Side-chain replacements in a minibinder against a Streptomyces phosphopantetheine-binding protein

The target is a phosphopantetheine-binding protein from Streptomyces.

Target sequence: MPRALDTASLEQAVAEIWCDILDLPVTKPSEDFMASGGDSIQLLRLISRVKSEFGTELSLVEFLKEPTVESVVAAIAAQS

Starting binder sequence: SIKEAIKRLREEAERLKVEAREKGNETALKFLEFLEEAIDRFEANGGKDAEAVRILITLHGALRVAFEEGDEDMLRYLARQMKEILDELKA

The predicted pose of the binder on its target:
């Protein structure tokens, strides 16, 4: 059964992508991408996965100000 | 140190510029032009924001990966993003 993503479900989906890319077991939605070990390759993977799974092109100007799961969620919601 | 990181970033960017010229990749060259300007503006703004320099290093690394993979769509995206970052530094 398809269900519309609400904010909590979207946050969980983004967090799963984030942890998969960074090889983490879990993350807090406010955790910084670079502080979590994110490098240039992982950044490209994040950009690509967010585009392919949600159709969202991240603004790096906005994302890099607060590079977190919450910011990705906000970007997806704003472009929906 | 921030000064050492900037020196290395300029050196790495120059090496990629040579490679991009050899391949005729105008998109990568445009990114590198924007990056060079962004570094100049960062230094003019005081040159003390360690987070800003880490961001510039990360974006340059992303460009190198996309360049080596031949991912032209990603190169165009990164060039647009670097231009936006440069414009914000100028504001």

All structures and outcomes described here are computed predictions that have not been verified by measurement.

In round 1, when Glu84→Gln is applied to helix 4 of the binder, contact with the target should strengthen. Both side chains pack against target Val61, but glutamine adds hydrogen bonds to target Ser59 and Glu62. A neutral amide that can donate hydrogen bonds probably suits this acidic neighbor better than a carboxylate does. The variant becomes the incumbent.

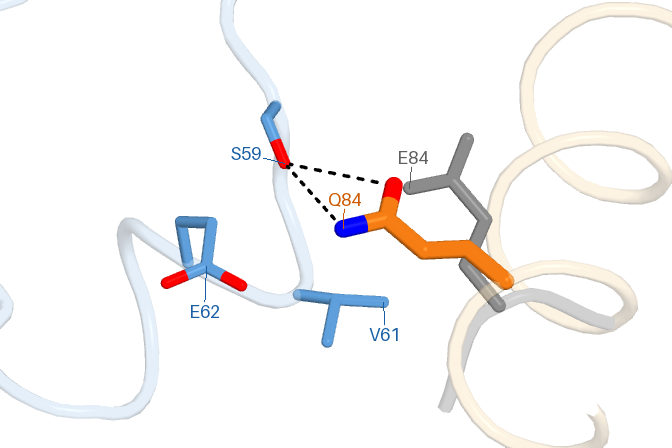
Glu84→Gln beside target Ser59, Val61 and Glu62, with the old side chain in gray, the new one in orange and target residues in blue. In every panel, a dashed line is a polar contact in that particular model; the text goes by what most predictions agree on, which may be fewer bonds.

In round 2, after Arg54→Phe/Ala62→Leu/Tyr77→Asn, the modelled interaction is essentially undisturbed. Phe54 trades a hydrogen bond to the backbone of target Leu64 for nonpolar contact, and Leu62 extends from target Leu44 to Ser40 and Leu43. Asn77 only grazes target Ile47 and Glu57, losing the tyrosine's packing and its hydrogen bonds to the target backbone. Gains and losses may cancel, and the incumbent stays.

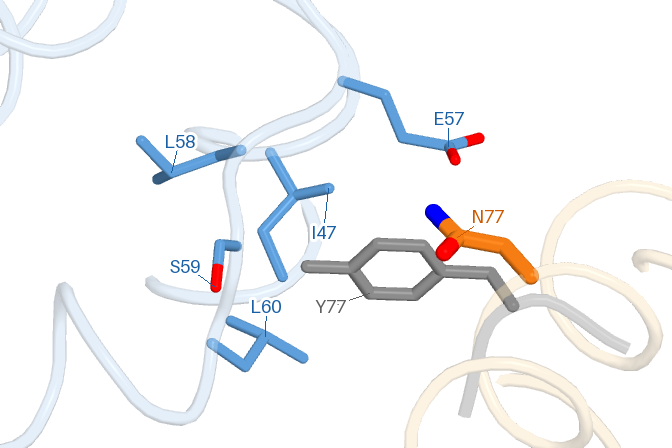
Tyr77→Asn near target Ile47, Glu57, Leu58 and Leu60.

Applied in round 3, Thr58→Ile/Arg64→Ala/Gln81→Ser is predicted to be beneficial for binding. On helix 3, Thr58 lay against target Leu64, whereas Ile58 meets target Met34 and makes a backbone hydrogen bond to Ser40. Ser81 keeps contact with target Leu60 but gives up the glutamine's hydrogen bonds, and binder position 64 has no stable contact in either form. Pairing isoleucine with methionine is chemically plausible, but no replacement is isolated. All three are carried forward.

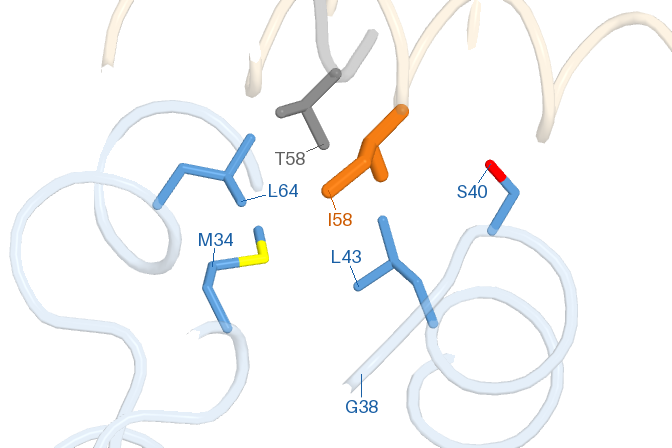
Thr58→Ile among target Met34, Ser40, Leu43 and Leu64.

When round 4 introduces Tyr77→Lys/Arg80→Lys/Ser81→Glu, contact should weaken sharply. The variant has no reliable modelled placement, so only the old contacts are known. Tyr77 covered target Ile47, Glu57 and Leu60, Arg80 formed a salt bridge with Glu57, and Ser81 touched Leu60. New charges beside the nonpolar Ile47 and Leu60 may be costly, and the incumbent is retained.

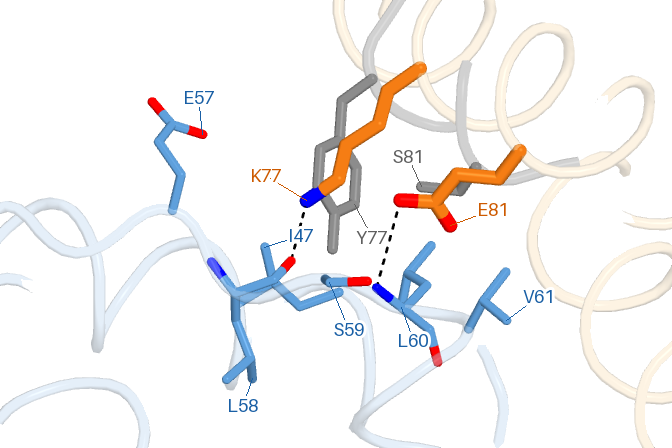
Tyr77→Lys/Ser81→Glu beside target Ile47, Glu57, Leu60 and Val61.

With Ala52→Val/Gly61→Ala/Val65→Asp in round 5, the predicted interaction is about unchanged. Asp65 keeps the valine's contact with target Ile41, loses Leu44 and gains a hydrogen bond to Ser40. Binder position 52 stays clear of the target, and Ala61, like the glycine, only brushes target Ser40. The set is not adopted.

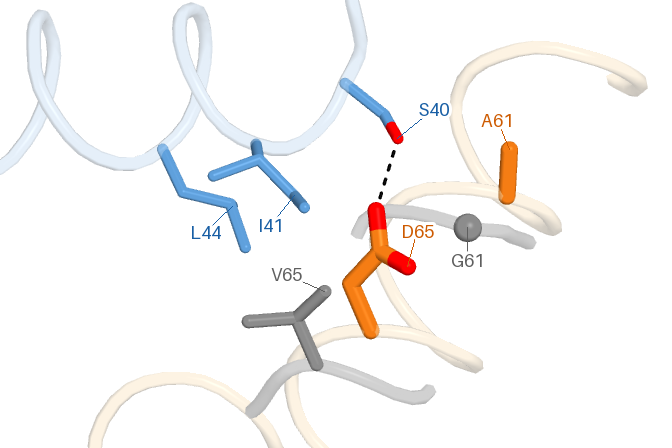
Val65→Asp/Gly61→Ala near target Ser40, Ile41 and Leu44.

Applied alone in round 6, Val65→Asp is predicted to be strongly detrimental to binding. Aspartate again exchanges target Leu44 for a hydrogen bond to Ser40, while binder Ile58 loses its own bond to that serine. A carboxylate may be a poor substitute for valine on this nonpolar patch. If so, the accompanying replacements in round 5 offset the cost, although the contacts do not show how. Val65 remains.

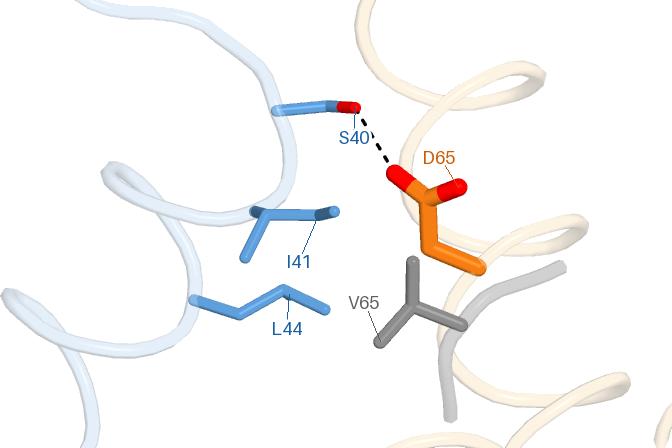
Val65→Asp facing target Ser40, Ile41 and Leu44.

When Leu59→Arg is made in round 7, contact should weaken greatly. The helix 3 leucine rested against target Leu60 and Leu64, and the variant cannot be placed with confidence. Forcing a long, charged side chain against these leucines is the likely problem. The incumbent stands.

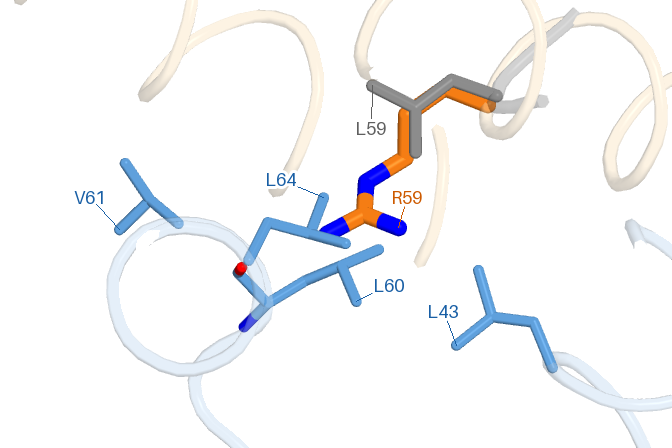
Leu59→Arg overlaid on the incumbent's pose, near target Leu43, Leu60, Val61 and Leu64.

In round 8, Glu51→Gln/Val65→Asp/Ile85→Leu leaves the computed interaction roughly as it was. Gln51 reaches target Lys65 and hydrogen-bonds to its backbone, where the glutamate had no stable contact. Leu85 preserves packing on target Val61, and Asp65 makes the same exchange as before. The new Lys65 contact may compensate for the aspartate, but the incumbent is not displaced.

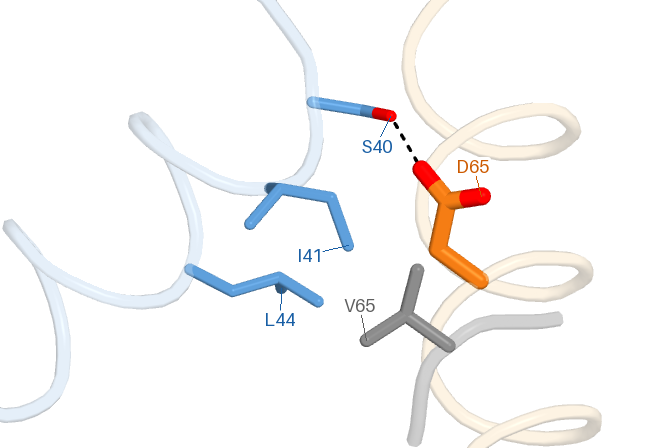
Val65→Asp with target Ser40, Ile41 and Leu44.

Applied in round 9, Leu78→Ala is predicted to be highly unfavorable for binding. This helix 4 leucine makes only glancing contact with target Leu44 and Leu60, and alanine makes no lasting contact. Binder Met74 also loses target Ile47. The direct loss seems too small to explain the outcome, so Leu78 may support the surrounding binder surface. It is kept.

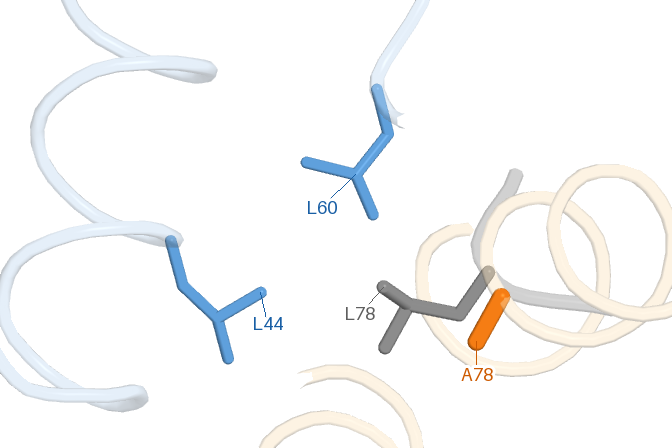
Leu78→Ala near target Leu44 and Leu60.

When Ala62→Val is applied in round 10, contact should weaken. Alanine on helix 3 packs against target Leu44, and valine touches Ser40 and Leu43 as well. Leucine reached the same residues in round 2 without a net loss, albeit with other replacements, so size alone may not be the cause. Valine's branching next to the backbone may fit this helical site poorly. Ala62 stays.

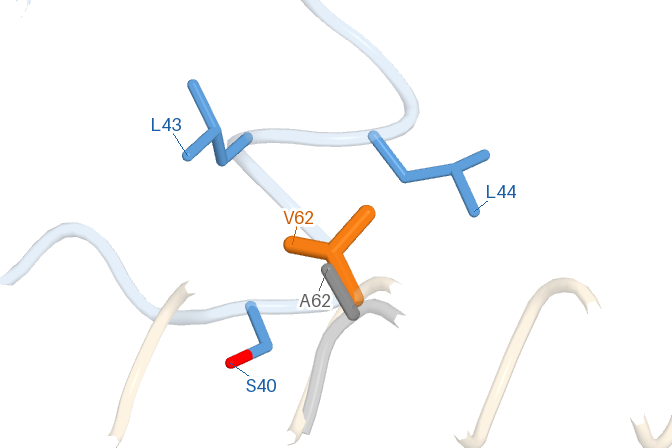
Ala62→Val against target Ser40, Leu43 and Leu44.

Due to Val53→Ala/Ile55→Trp/Ile57→Ser in round 11, the modelled interaction is reinforced. Ile55 touched only target Leu64, whereas Trp55 spreads across Phe33, Met34, Phe63, Leu64 and Pro67. Binder position 53 remains out of contact, and position 57 still just skims target Ser40. The broad indole ring on an aromatic and aliphatic patch is the likeliest contributor, though it is not tested alone. This variant becomes the incumbent.

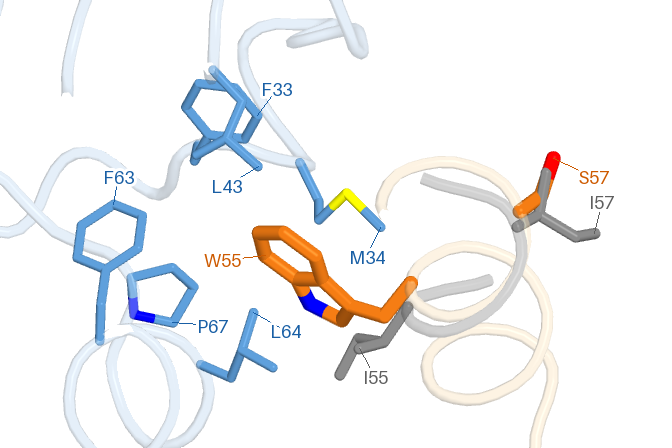
Ile55→Trp/Ile57→Ser with target Phe33, Met34, Phe63, Leu64 and Pro67.

Applied in round 12, Ile58→Tyr/Val65→Tyr/Met74→Phe is predicted to be severely detrimental to binding, and no dependable complex emerges. Ile58 had fitted against target Met34 and Leu43, Val65 against Leu44, and Met74 against Leu44 and Ile47. Rigid aromatic rings may overfill these sites, although the responsible replacement cannot be identified. The set is discarded.

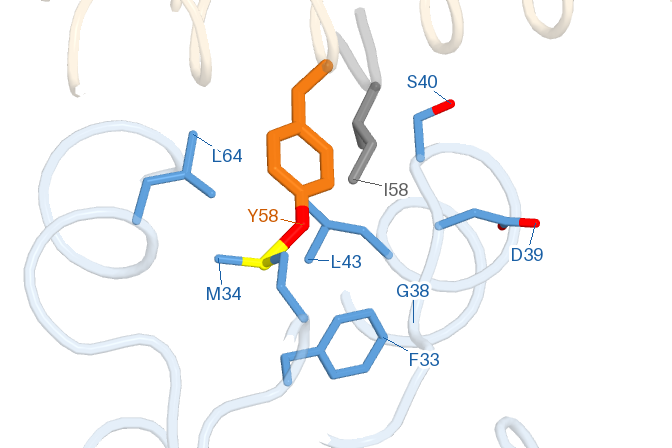
Ile58→Tyr near target Phe33, Met34, Ser40, Leu43 and Leu64.

When round 13 applies Glu51→Gln/Ala62→Gly/Tyr77→Leu, contact should weaken markedly. Gln51 removes a negative charge near target Asp32 but forms no stable contact. Gly62 nearly loses target Leu44, and Leu77 retains target Ile47 and Glu57 without the tyrosine's Leu60 contact or its hydrogen bond to the Leu58 backbone. Thinner packing and a more flexible helix 3 probably outweigh any electrostatic relief. The incumbent is kept.

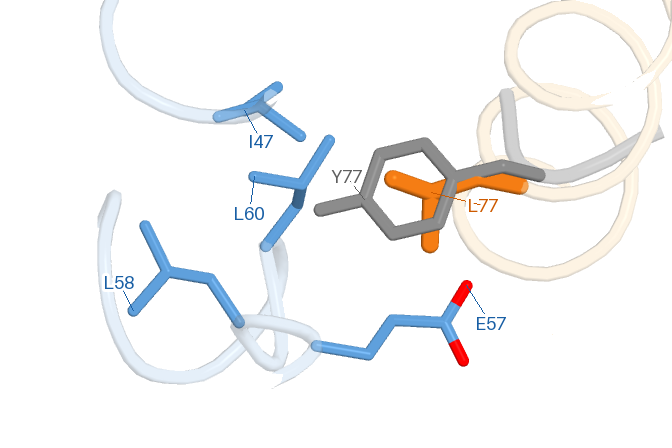
Tyr77→Leu beside target Ile47, Glu57, Leu58 and Leu60.

Due to Ala66→Phe in round 14, the predicted interaction is badly undermined. The helix 3 alanine lightly touched target Leu44, while phenylalanine presses against Ile41, Leu44 and Arg45. The binder shifts, and although its Glu69 gains a salt bridge to target Arg45, its Trp55 loses target Phe33 and its Arg54 loses Met34. The ring appears to pry the binder away from these partners, and Ala66 is retained.

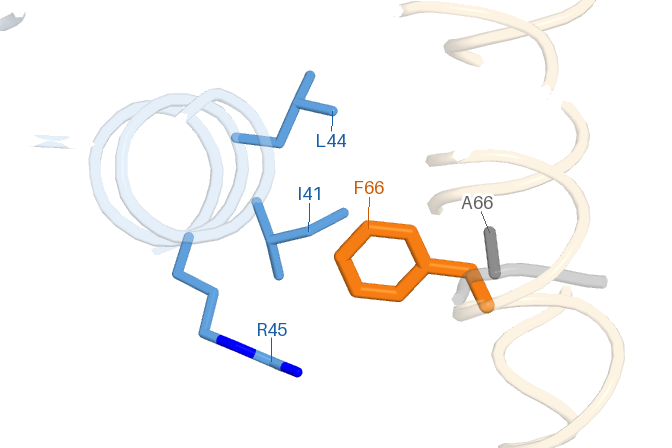
Ala66→Phe against target Ile41, Leu44 and Arg45.

Applied in round 15, Arg54→Lys/Arg80→Lys/Ile85→Asp is predicted to be very harmful to binding, leaving the binder's placement uncertain. Arg54 lay against target Met34, Arg80 paired with target Glu57, and Ile85 covered target Val61 and Leu64. The lysines conserve charge, so aspartate on a nonpolar surface is the main suspect, but Lys80 also featured in round 4 and cannot be cleared. None is carried forward.

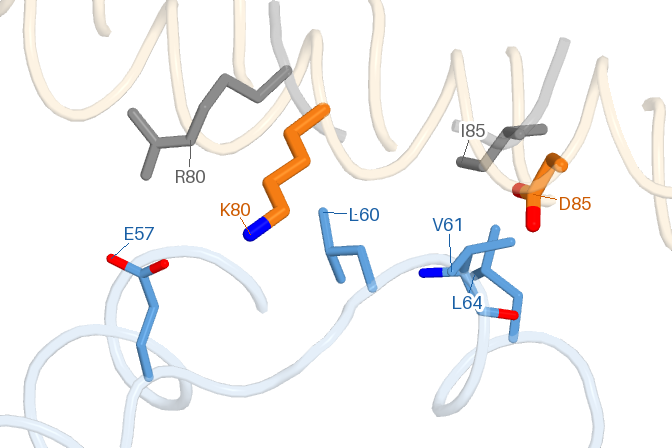
Ile85→Asp/Arg80→Lys overlaid on the incumbent's pose, near target Glu57, Leu60, Val61 and Leu64.

When Ile58→Arg/Leu59→Asp/Ser81→Thr is applied in round 16, contact should weaken drastically, and the modelled arrangement is again unreliable. Ile58 packed against target Met34 and Leu43, Leu59 lay close to target Leu43, Leu60 and Leu64, and Ser81 touched Leu60. Charges in this hydrophobic region are a likely cause, consistent with round 7. The incumbent is unchanged.

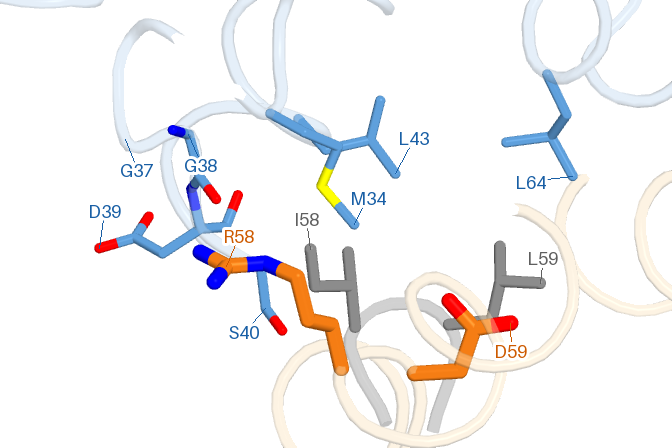
Ile58→Arg/Leu59→Asp overlaid on the incumbent's pose, near target Met34, Ser40, Leu43 and Leu64.

The best design is the round 11 variant, carrying Val53→Ala/Ile55→Trp/Ile57→Ser/Thr58→Ile/Arg64→Ala/Gln81→Ser/Glu84→Gln. It is predicted to bind far better than the starting design, with a confidently modelled interface.

Final binder sequence: SIKEAIKRLREEAERLKVEAREKGNETALKFLEFLEEAIDRFEANGGKDAEAARWLSILHGALAVAFEEGDEDMLRYLARSMKQILDELKA

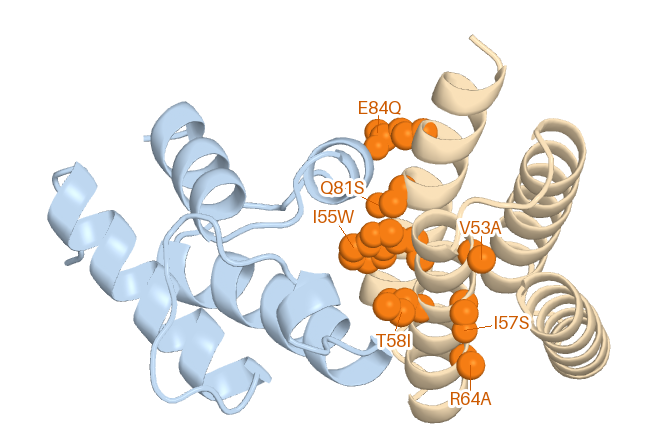
The final complex, with the target in pale blue, the binder in pale orange and side chains that differ from the start as orange spheres.

Against this target, the predictions favor a largely nonpolar face on binder helices 3 and 4. On helix 3, that means a broad aromatic at position 55 for the patch around target Phe33 and Phe63, aliphatic residues at 58 and 59, alanine at 62 and 66, and valine at 65 for target Leu44. On helix 4, the favored design keeps Met74 and Tyr77 over target Ile47, Leu78 as probable support, and Ile85 over target Val61 and Leu64. Polar residues complete the interface, with Arg80 opposite target Glu57, Glu88 opposite target Lys65, and neutral glutamine preferred to glutamate at 84.

The predictions disfavor charge at binder position 59, aspartate alone at 65, valine at 62, a bulky ring at 66 and truncation of Leu78. Combined replacements suggest similar caution with charges at 58, 77 and 85. Added contacts appear to help only when they leave the rest of the binder properly seated.